# Designing a Minibinder for an Enterobacterales Antirestriction Protein

The target, an antirestriction protein from Enterobacterales: MTDIININDDNQRPLQAGEDGSEPALTATPVPDEQRVEFWPQHFGNIPQWITLEPQIFAWMDRFCADYSGGIWNFYTLSNGGAFMVPETDNDAFWSLFNAMNGNAADMSAEAAGIAVCLVAYSHHACRTECDTMTEHYWRLRDYALNHAECSAIMRIID

The starting minibinder, 85 residues long: GRFLTVEEVLTSGSFDLSLVMQALADDPEFYDRFQSLYADFLEPEDFDEQLEDLAEFYLENSGDPEAAEEIARRFREMAEEAAAQ

Predicted structure:
Amino acid sequence: MTDIININDDNQRPLQAGEDGSEPALTATPVPDEQRVEFWPQHFGNIPQWITLEPQIFAWMDRFCADYSGGIWNFYTLSNGGAFMVPETDNDAFWSLFNAMNGNAADMSAEAAGIAVCLVAYSHHACRTECDTMTEHYWRLRDYALNHAECSAIMRIID
Amino acid sequence: GRFLTVEEVLTSGSFDLSLVMQALADDPEFYDRFQSLYADFLEPEDFDEQLEDLAEFYLENSGDPEAAEEIARRFREMAEEAAAQ
């Protein structure tokens, strides 16, 4: 449980463009349907045990969200080289997440929920594998989260 | 129900672990297609290691452990047969 947080506290993250506070805006771009099968191997394929990442993310979403019952997720790439996925919703419905490990709850959009759950999964996997590439994916997604309109909700869940 | 093609499983928008494990265990065409999708990204021995890790994750996280053990056994038989070819 607490091992996830240690990556954030102890490791120096890679420098990103604009780290000095004049950063260009980070953007997320949806992956087209015809490229979905390539998403995991293309972005995560050199990480040990990467094939388990998607099911791990589904397990974390199920754990954090009582109303989650499966469904389609959409893939996104980040302008800083990161990648993540977001549960699809029919409306702009908010998800109610609760992290029993830290006692925090937050309501958030599907995108914010995807970011939160991916951050938790990436952090656990980076700890488990001690893989620099997995740690880099965590940092790239975290940078996007820090500049997200729902940053407070995301950070409450992943704390 | 209906049989799904490898493409339908992989493009359904979610990697359904139980569905993928059953297909890998029981469908040689699915196994070969799944392996060939990753051939450009992984060495063969790294692919085998990833699949073993996937099977371990499945066994640890299945809601029906008896069914999961049977599926994992059949999966490992498929992987051994593929390696022998």

The site on the target is largely helical. Val37, Pro41, Trp50, Ile51, Pro55 and Phe58 offer nonpolar surface, interspersed with polar and charged residues such as Arg36, Glu38, Gln49, Thr52, Glu54 and Gln56. A target loop running from Tyr68 to Ile72 also belongs to the site.

Each design below adds one mutation to the parent, meaning the best design so far. All structures are predictions, and every change in binding is a computational model's judgment of them, not a measurement.

## Phe34Gly

Problem: What happens if Phe34, in the binder's third helix, becomes glycine?

Solution: The mutation is predicted to weaken binding. In the parent, the ring rests against target Ile51; with glycine, the binder cannot be placed reliably. Glycine removes the nonpolar side chain and tends to loosen helices, so either effect could be responsible.

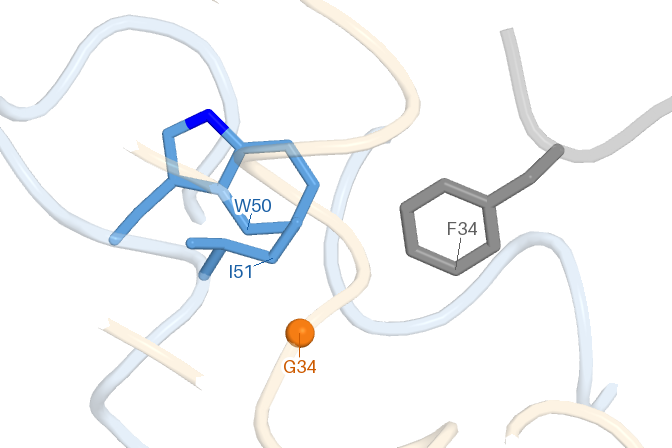
Phe34Gly is laid onto the parent's pose, with the old side chain in gray, the new residue in orange and target Trp50 and Ile51 in blue. Throughout, dashed lines are the polar contacts of just the one model drawn; only those that persist from model to model count as bonds in the text.

## Phe57Ala

Problem: Binder Phe57 sits in the fourth helix. How does alanine fare there?

Solution: Weaker binding is predicted. Phenylalanine spreads across target Thr52, Pro55 and Gln56, whereas the alanine design has no dependable bound arrangement. Aromatic rings pack well on proline, and a methyl group probably cannot cover the same patch.

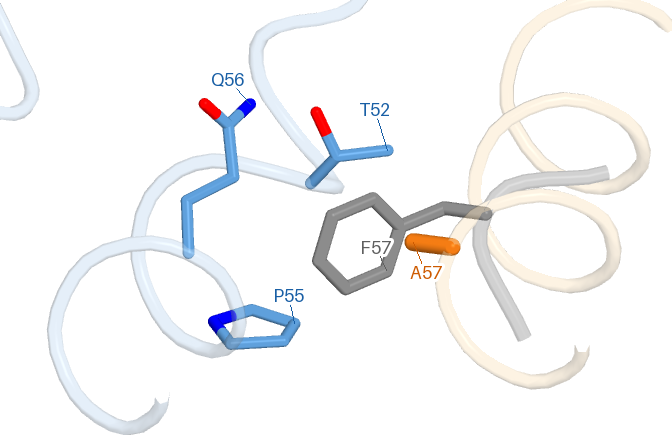
Phe57Ala is overlaid on the parent's pose beside target Thr52, Pro55 and Gln56.

## Phe41Asp

Problem: Suppose Phe41, in the loop after the binder's third helix, becomes aspartate. What follows?

Solution: This is predicted to weaken binding. The parent's ring lies against target Pro41 and Gln42, and the mutant's placement is uncertain. Aspartate offers little nonpolar surface and is costly to withdraw from water, which may make it a poor partner here.

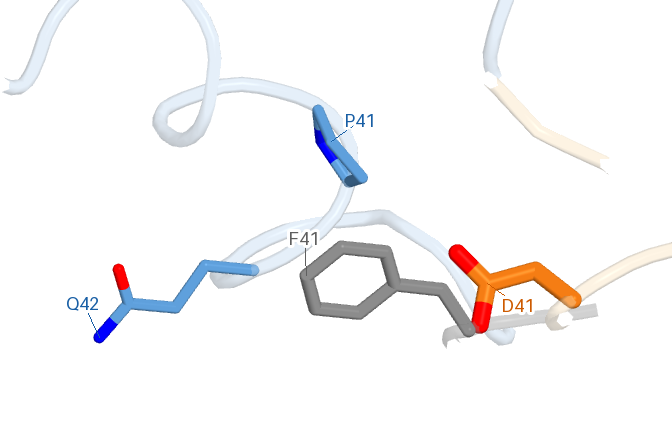
Phe41Asp is shown with target Pro41 and Gln42.

## Gln50Ile

Problem: What does exchanging polar Gln50 for isoleucine do in the binder's fourth helix?

Solution: The exchange is predicted to strengthen binding, and this design becomes the parent. Glutamine touches target Gln49, Trp50 and Ile51 and hydrogen bonds to the backbone of Trp50 and Ile51. Isoleucine gives up those bonds and the Gln49 contact but still packs against Trp50 and Ile51, whose nonpolar side chains plausibly suit it better.

The binder also shifts. Its Phe41 gains target Val37, while binder Leu10, Phe15 and Phe34 lose their contacts with target Val37, Glu54 and Ile51, respectively. The benefit may therefore owe something to the overall fit as well as to local chemistry.

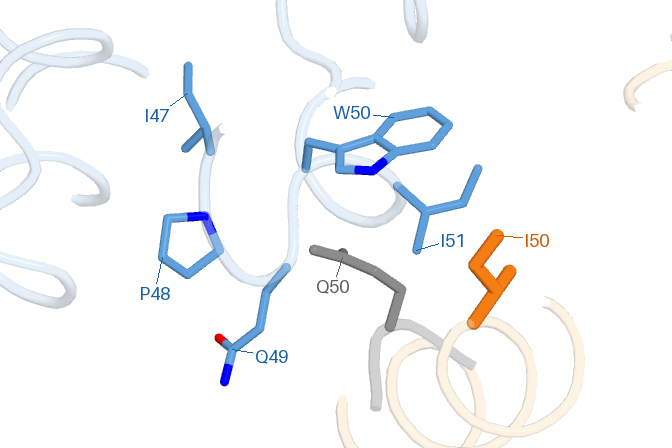
Gln50Ile is shown with target Ile47, Pro48, Gln49, Trp50 and Ile51.

## Phe41Leu

Problem: With Ile50 in place, what if binder loop residue Phe41 becomes leucine?

Solution: Binding is predicted to weaken greatly. In this parent, the ring meets target Val37, Glu38 and Pro41; leucine yields no trustworthy complex. Since aspartate and leucine both lose to phenylalanine, the position seems to need the breadth or shape of the ring, beyond simple hydrophobicity.

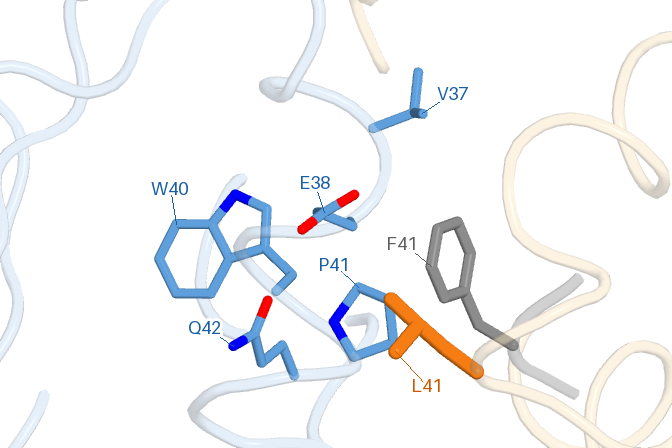
Phe41Leu is laid onto the parent's pose near target Val37, Glu38, Trp40, Pro41 and Gln42.

## Phe57Val

Problem: How does the binder respond to valine in place of Phe57 in its fourth helix?

Solution: Valine is predicted to weaken binding sharply. Phe57 still covers target Thr52, Pro55 and Gln56 in the parent, and the mutant cannot be positioned with confidence. Like alanine, valine probably lacks the reach for this surface. The two designs have different parents, so their losses do not rank valine against alanine.

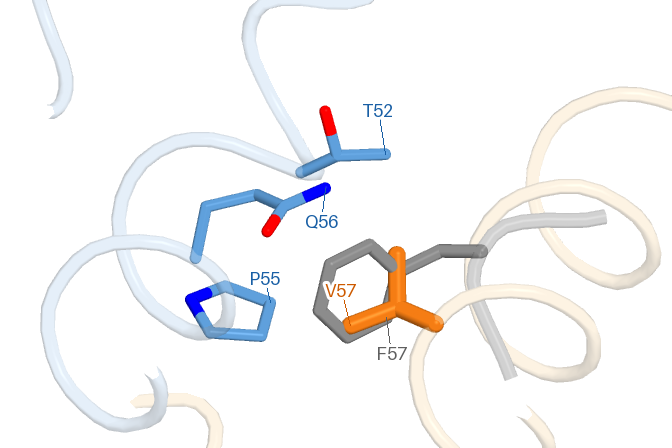
Phe57Val appears beside target Thr52, Pro55 and Gln56.

## Leu10Val

Problem: Leu10 belongs to the binder's first helix. What comes of shortening it to valine?

Solution: The model predicts weaker binding. Leucine only grazes target Glu54 and Phe58, and the valine design has no reliable placement, so the contacts explain little. Leucine may instead support the binder's own fold, as valine is less favorable in a helix.

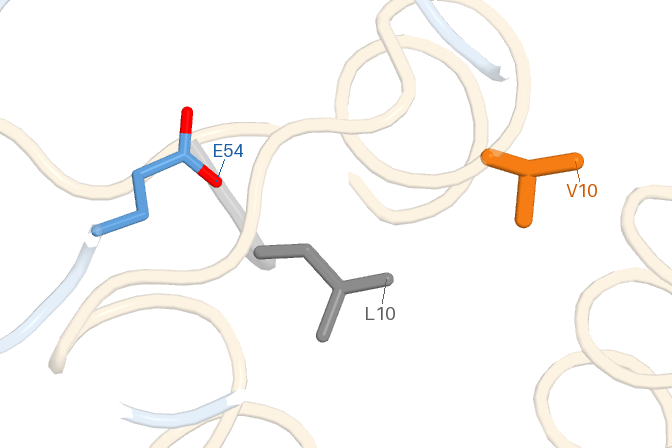
Leu10Val is superimposed on the parent's pose near target Glu54.

## Asp53Asn

Problem: Asparagine resembles aspartate but carries no charge. What does it do in place of Asp53 in the binder's fourth helix?

Solution: It is predicted to weaken binding substantially. Aspartate lies against target Gln49, while the asparagine complex is too uncertain to read. The similar sizes suggest that the carboxylate matters, although the Gln49 contact alone does not explain so large a loss.

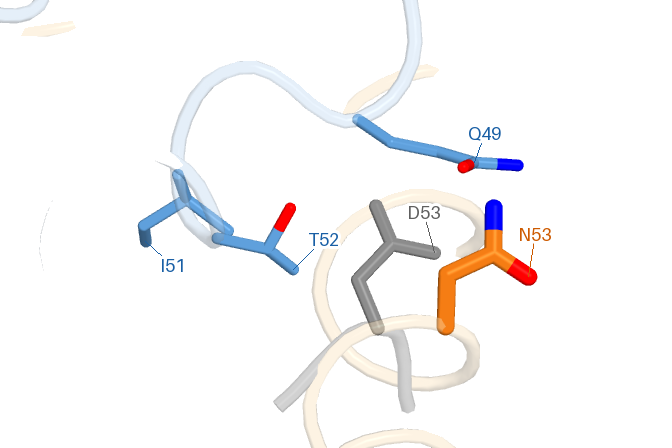
Asp53Asn is shown with target Gln49, Ile51 and Thr52.

## Gly13Glu

Problem: What should we expect if Gly13, in the loop after the binder's first helix, becomes glutamate?

Solution: The change is predicted to weaken binding. The glycine backbone hydrogen bonds to target Tyr68 and to the backbone of target Gly71. With glutamate, no convincing pose emerges. A side chain may obstruct this close approach or disfavor a backbone shape that glycine adopts easily.

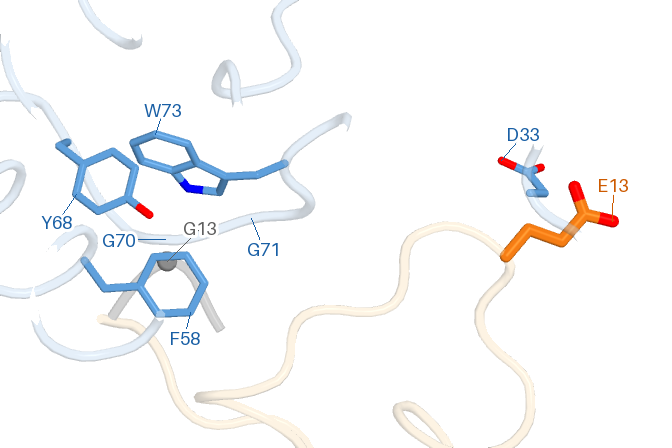
Gly13Glu is laid onto the parent's pose among target Asp33, Phe58, Tyr68, Gly70, Gly71 and Trp73.

## Asp53Ser

Problem: Serine is small and polar. How does it compare with Asp53 in the binder's fourth helix?

Solution: Predicted binding weakens markedly. Aspartate packs against target Gln49, but where the serine design would sit is unclear. Serine and asparagine both remove the negative charge, which supports a role for the carboxylate without revealing what that role is.

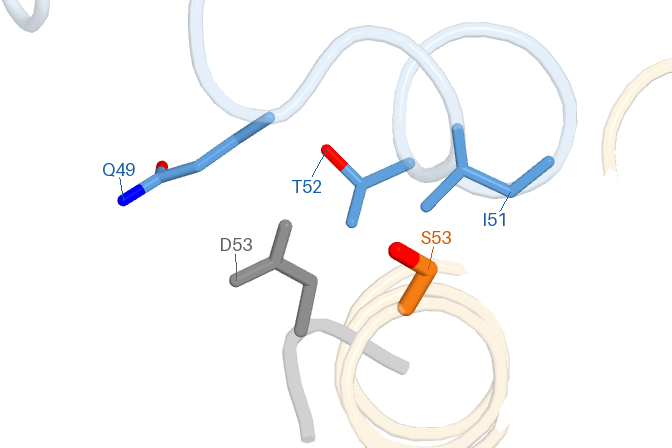
Asp53Ser is overlaid on the parent's pose with target Gln49, Ile51 and Thr52.

## Leu54Phe

Problem: What is the effect of replacing Leu54, in the binder's fourth helix, with phenylalanine?

Solution: Phenylalanine is predicted to weaken binding severely. Leucine contacts target Ile51, and the mutant lacks a credible docked structure. Both side chains are nonpolar, so shape is the likelier issue: a rigid ring may not fit where leucine does.

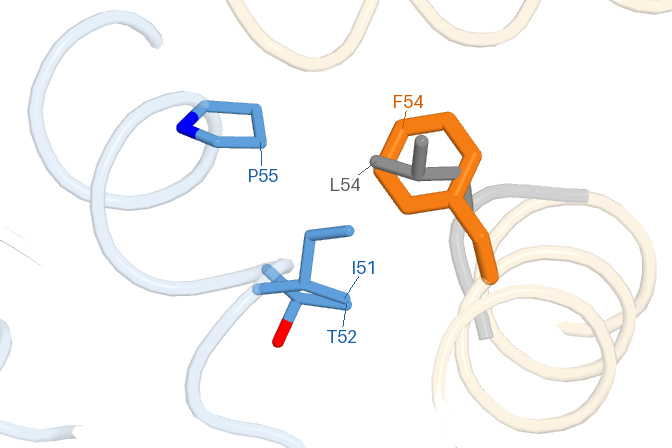
Leu54Phe appears with target Ile51, Thr52 and Pro55.

## Leu10Thr

Problem: Back in the binder's first helix, what happens when Leu10 becomes threonine?

Solution: Much weaker binding is predicted. Leucine's glancing contacts with target Glu54 and Phe58 hardly account for this, and the mutant's pose is unresolved. Threonine branches near the backbone as valine does and adds a hydroxyl, so its larger loss would fit a need for nonpolar packing within the binder.

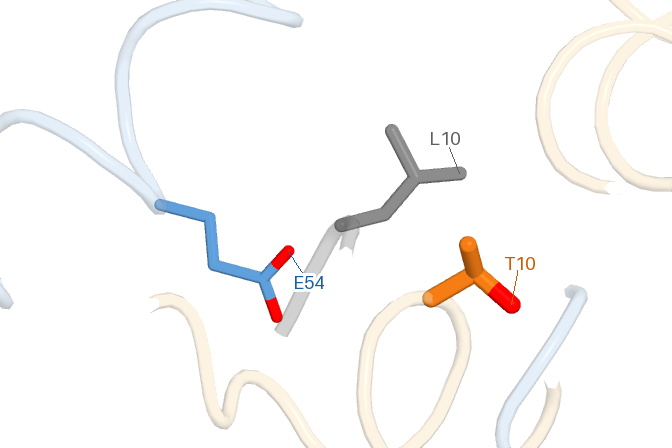
Leu10Thr is shown near target Glu54.

## Gly13Asn

Problem: How does asparagine fare in place of the binder's loop residue Gly13?

Solution: Asparagine is predicted to weaken binding. Where glycine makes backbone hydrogen bonds with target Tyr68 and Gly71, asparagine keeps no consistent contact, and the binder moves. Together with the glutamate result, this suggests that the loops meet best with no side chain here.

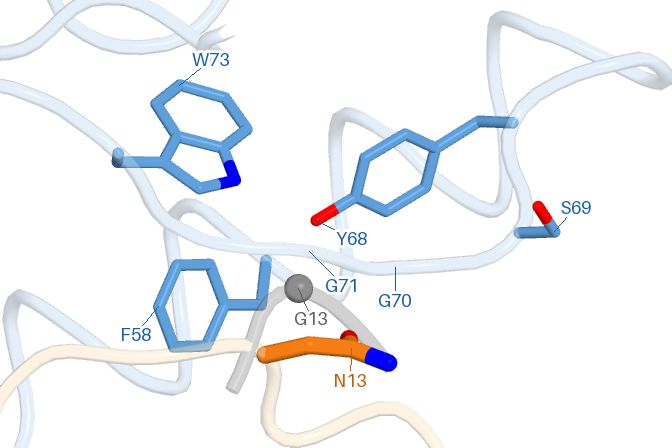
Gly13Asn is shown with target Phe58, Tyr68, Ser69, Gly70, Gly71 and Trp73.

## Leu54Met

Problem: Methionine is nonpolar and flexible. What follows when it replaces Leu54 in the binder's fourth helix?

Solution: Binding is predicted to weaken considerably. Leucine rests on target Ile51, whereas the methionine design cannot be docked with any certainty. With both a ring and an unbranched chain faring poorly, leucine's particular shape seems important, whether against the target or within the binder.

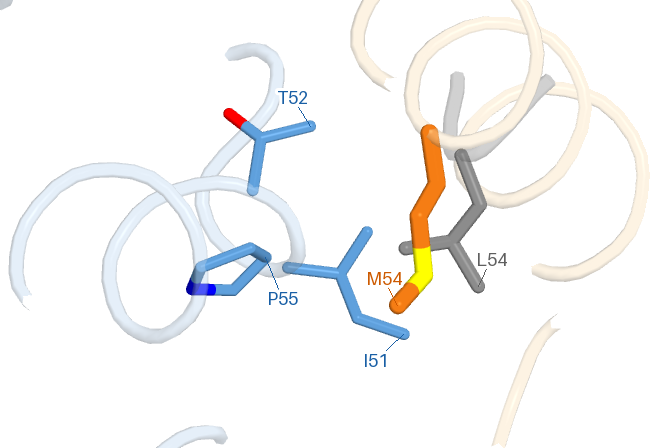
Leu54Met appears beside target Ile51, Thr52 and Pro55.

## Leu17Ala

Problem: Leu17 lies in the binder's second helix. What comes of trimming it to alanine?

Solution: The mutation is predicted to strengthen binding greatly, and it is kept. Leu17 touches target Pro55 in the starting design but has no persistent target contact in the Ile50 parent. Alanine packs against Pro55 as the binder repositions. Binder Ser12 now meets target Arg36, and binder Ser14 hydrogen bonds to target Arg36 and Glu54, while binder Leu54 leaves target Ile51. The smaller side chain probably lets this region settle closer, bringing the serines within reach of their partners.

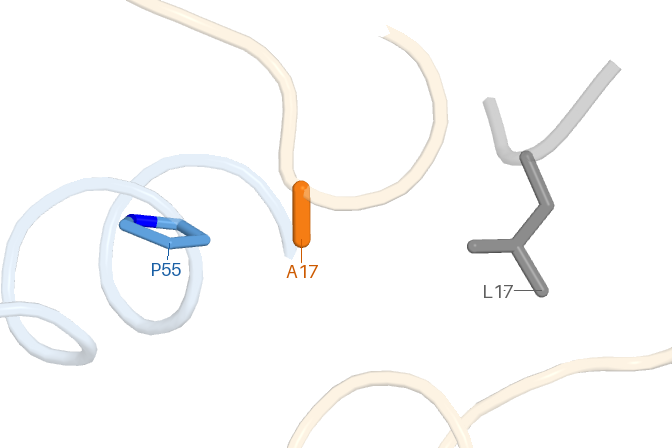
Leu17Ala is shown beside target Pro55, with the previous binder laid onto the new pose.

## The resulting design

The best design of the series carries Gln50Ile and Leu17Ala. Its interface is modelled with confidence, and it is predicted to bind far more strongly than the starting design.

Its sequence: GRFLTVEEVLTSGSFDASLVMQALADDPEFYDRFQSLYADFLEPEDFDEILEDLAEFYLENSGDPEAAEEIARRFREMAEEAAAQ

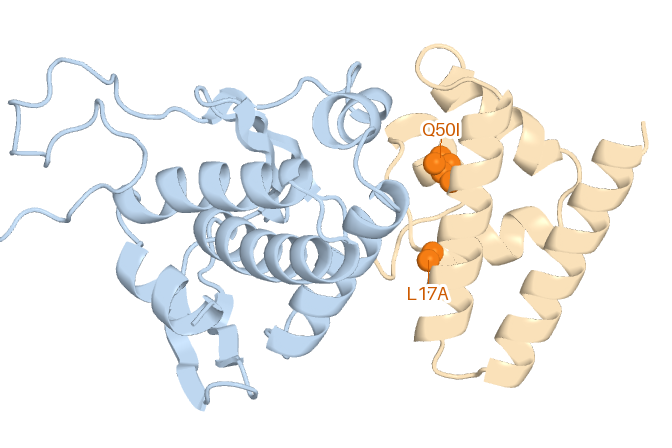
The whole final complex shows the target in pale blue and the binder in pale orange, with the side chains changed by Leu17Ala and Gln50Ile as orange spheres.

## What this target wants from a binder

The predictions favor well-shaped nonpolar side chains over the target's helices. Binder Phe41 covers target Val37, Glu38 and Pro41, and binder Phe57 covers target Thr52, Pro55 and Gln56; both positions prefer the aromatic ring to the smaller replacements tried. Binder position 50 favors isoleucine over glutamine against target Trp50 and Ile51, while position 17 favors a small alanine against target Pro55. Binder Phe15, Leu37, Tyr38 and Leu42 add further packing, though no mutation tests them.

Polar contacts complete the modelled interface. Binder Ser12 and Ser14 engage target Arg36, Ser14 and the Phe15 backbone bond to target Glu54, and binder Glu60 forms a salt bridge with target Arg128. Their separate contributions are likewise untested.

Elsewhere on the binder, the predictions favor keeping glycine at 13, aspartate at 53 and leucine at 10 and 54, all examined before Leu17Ala enters. They argue against adding a side chain at 13, neutralizing 53 or reshaping either leucine, even where direct contact with the target is slight.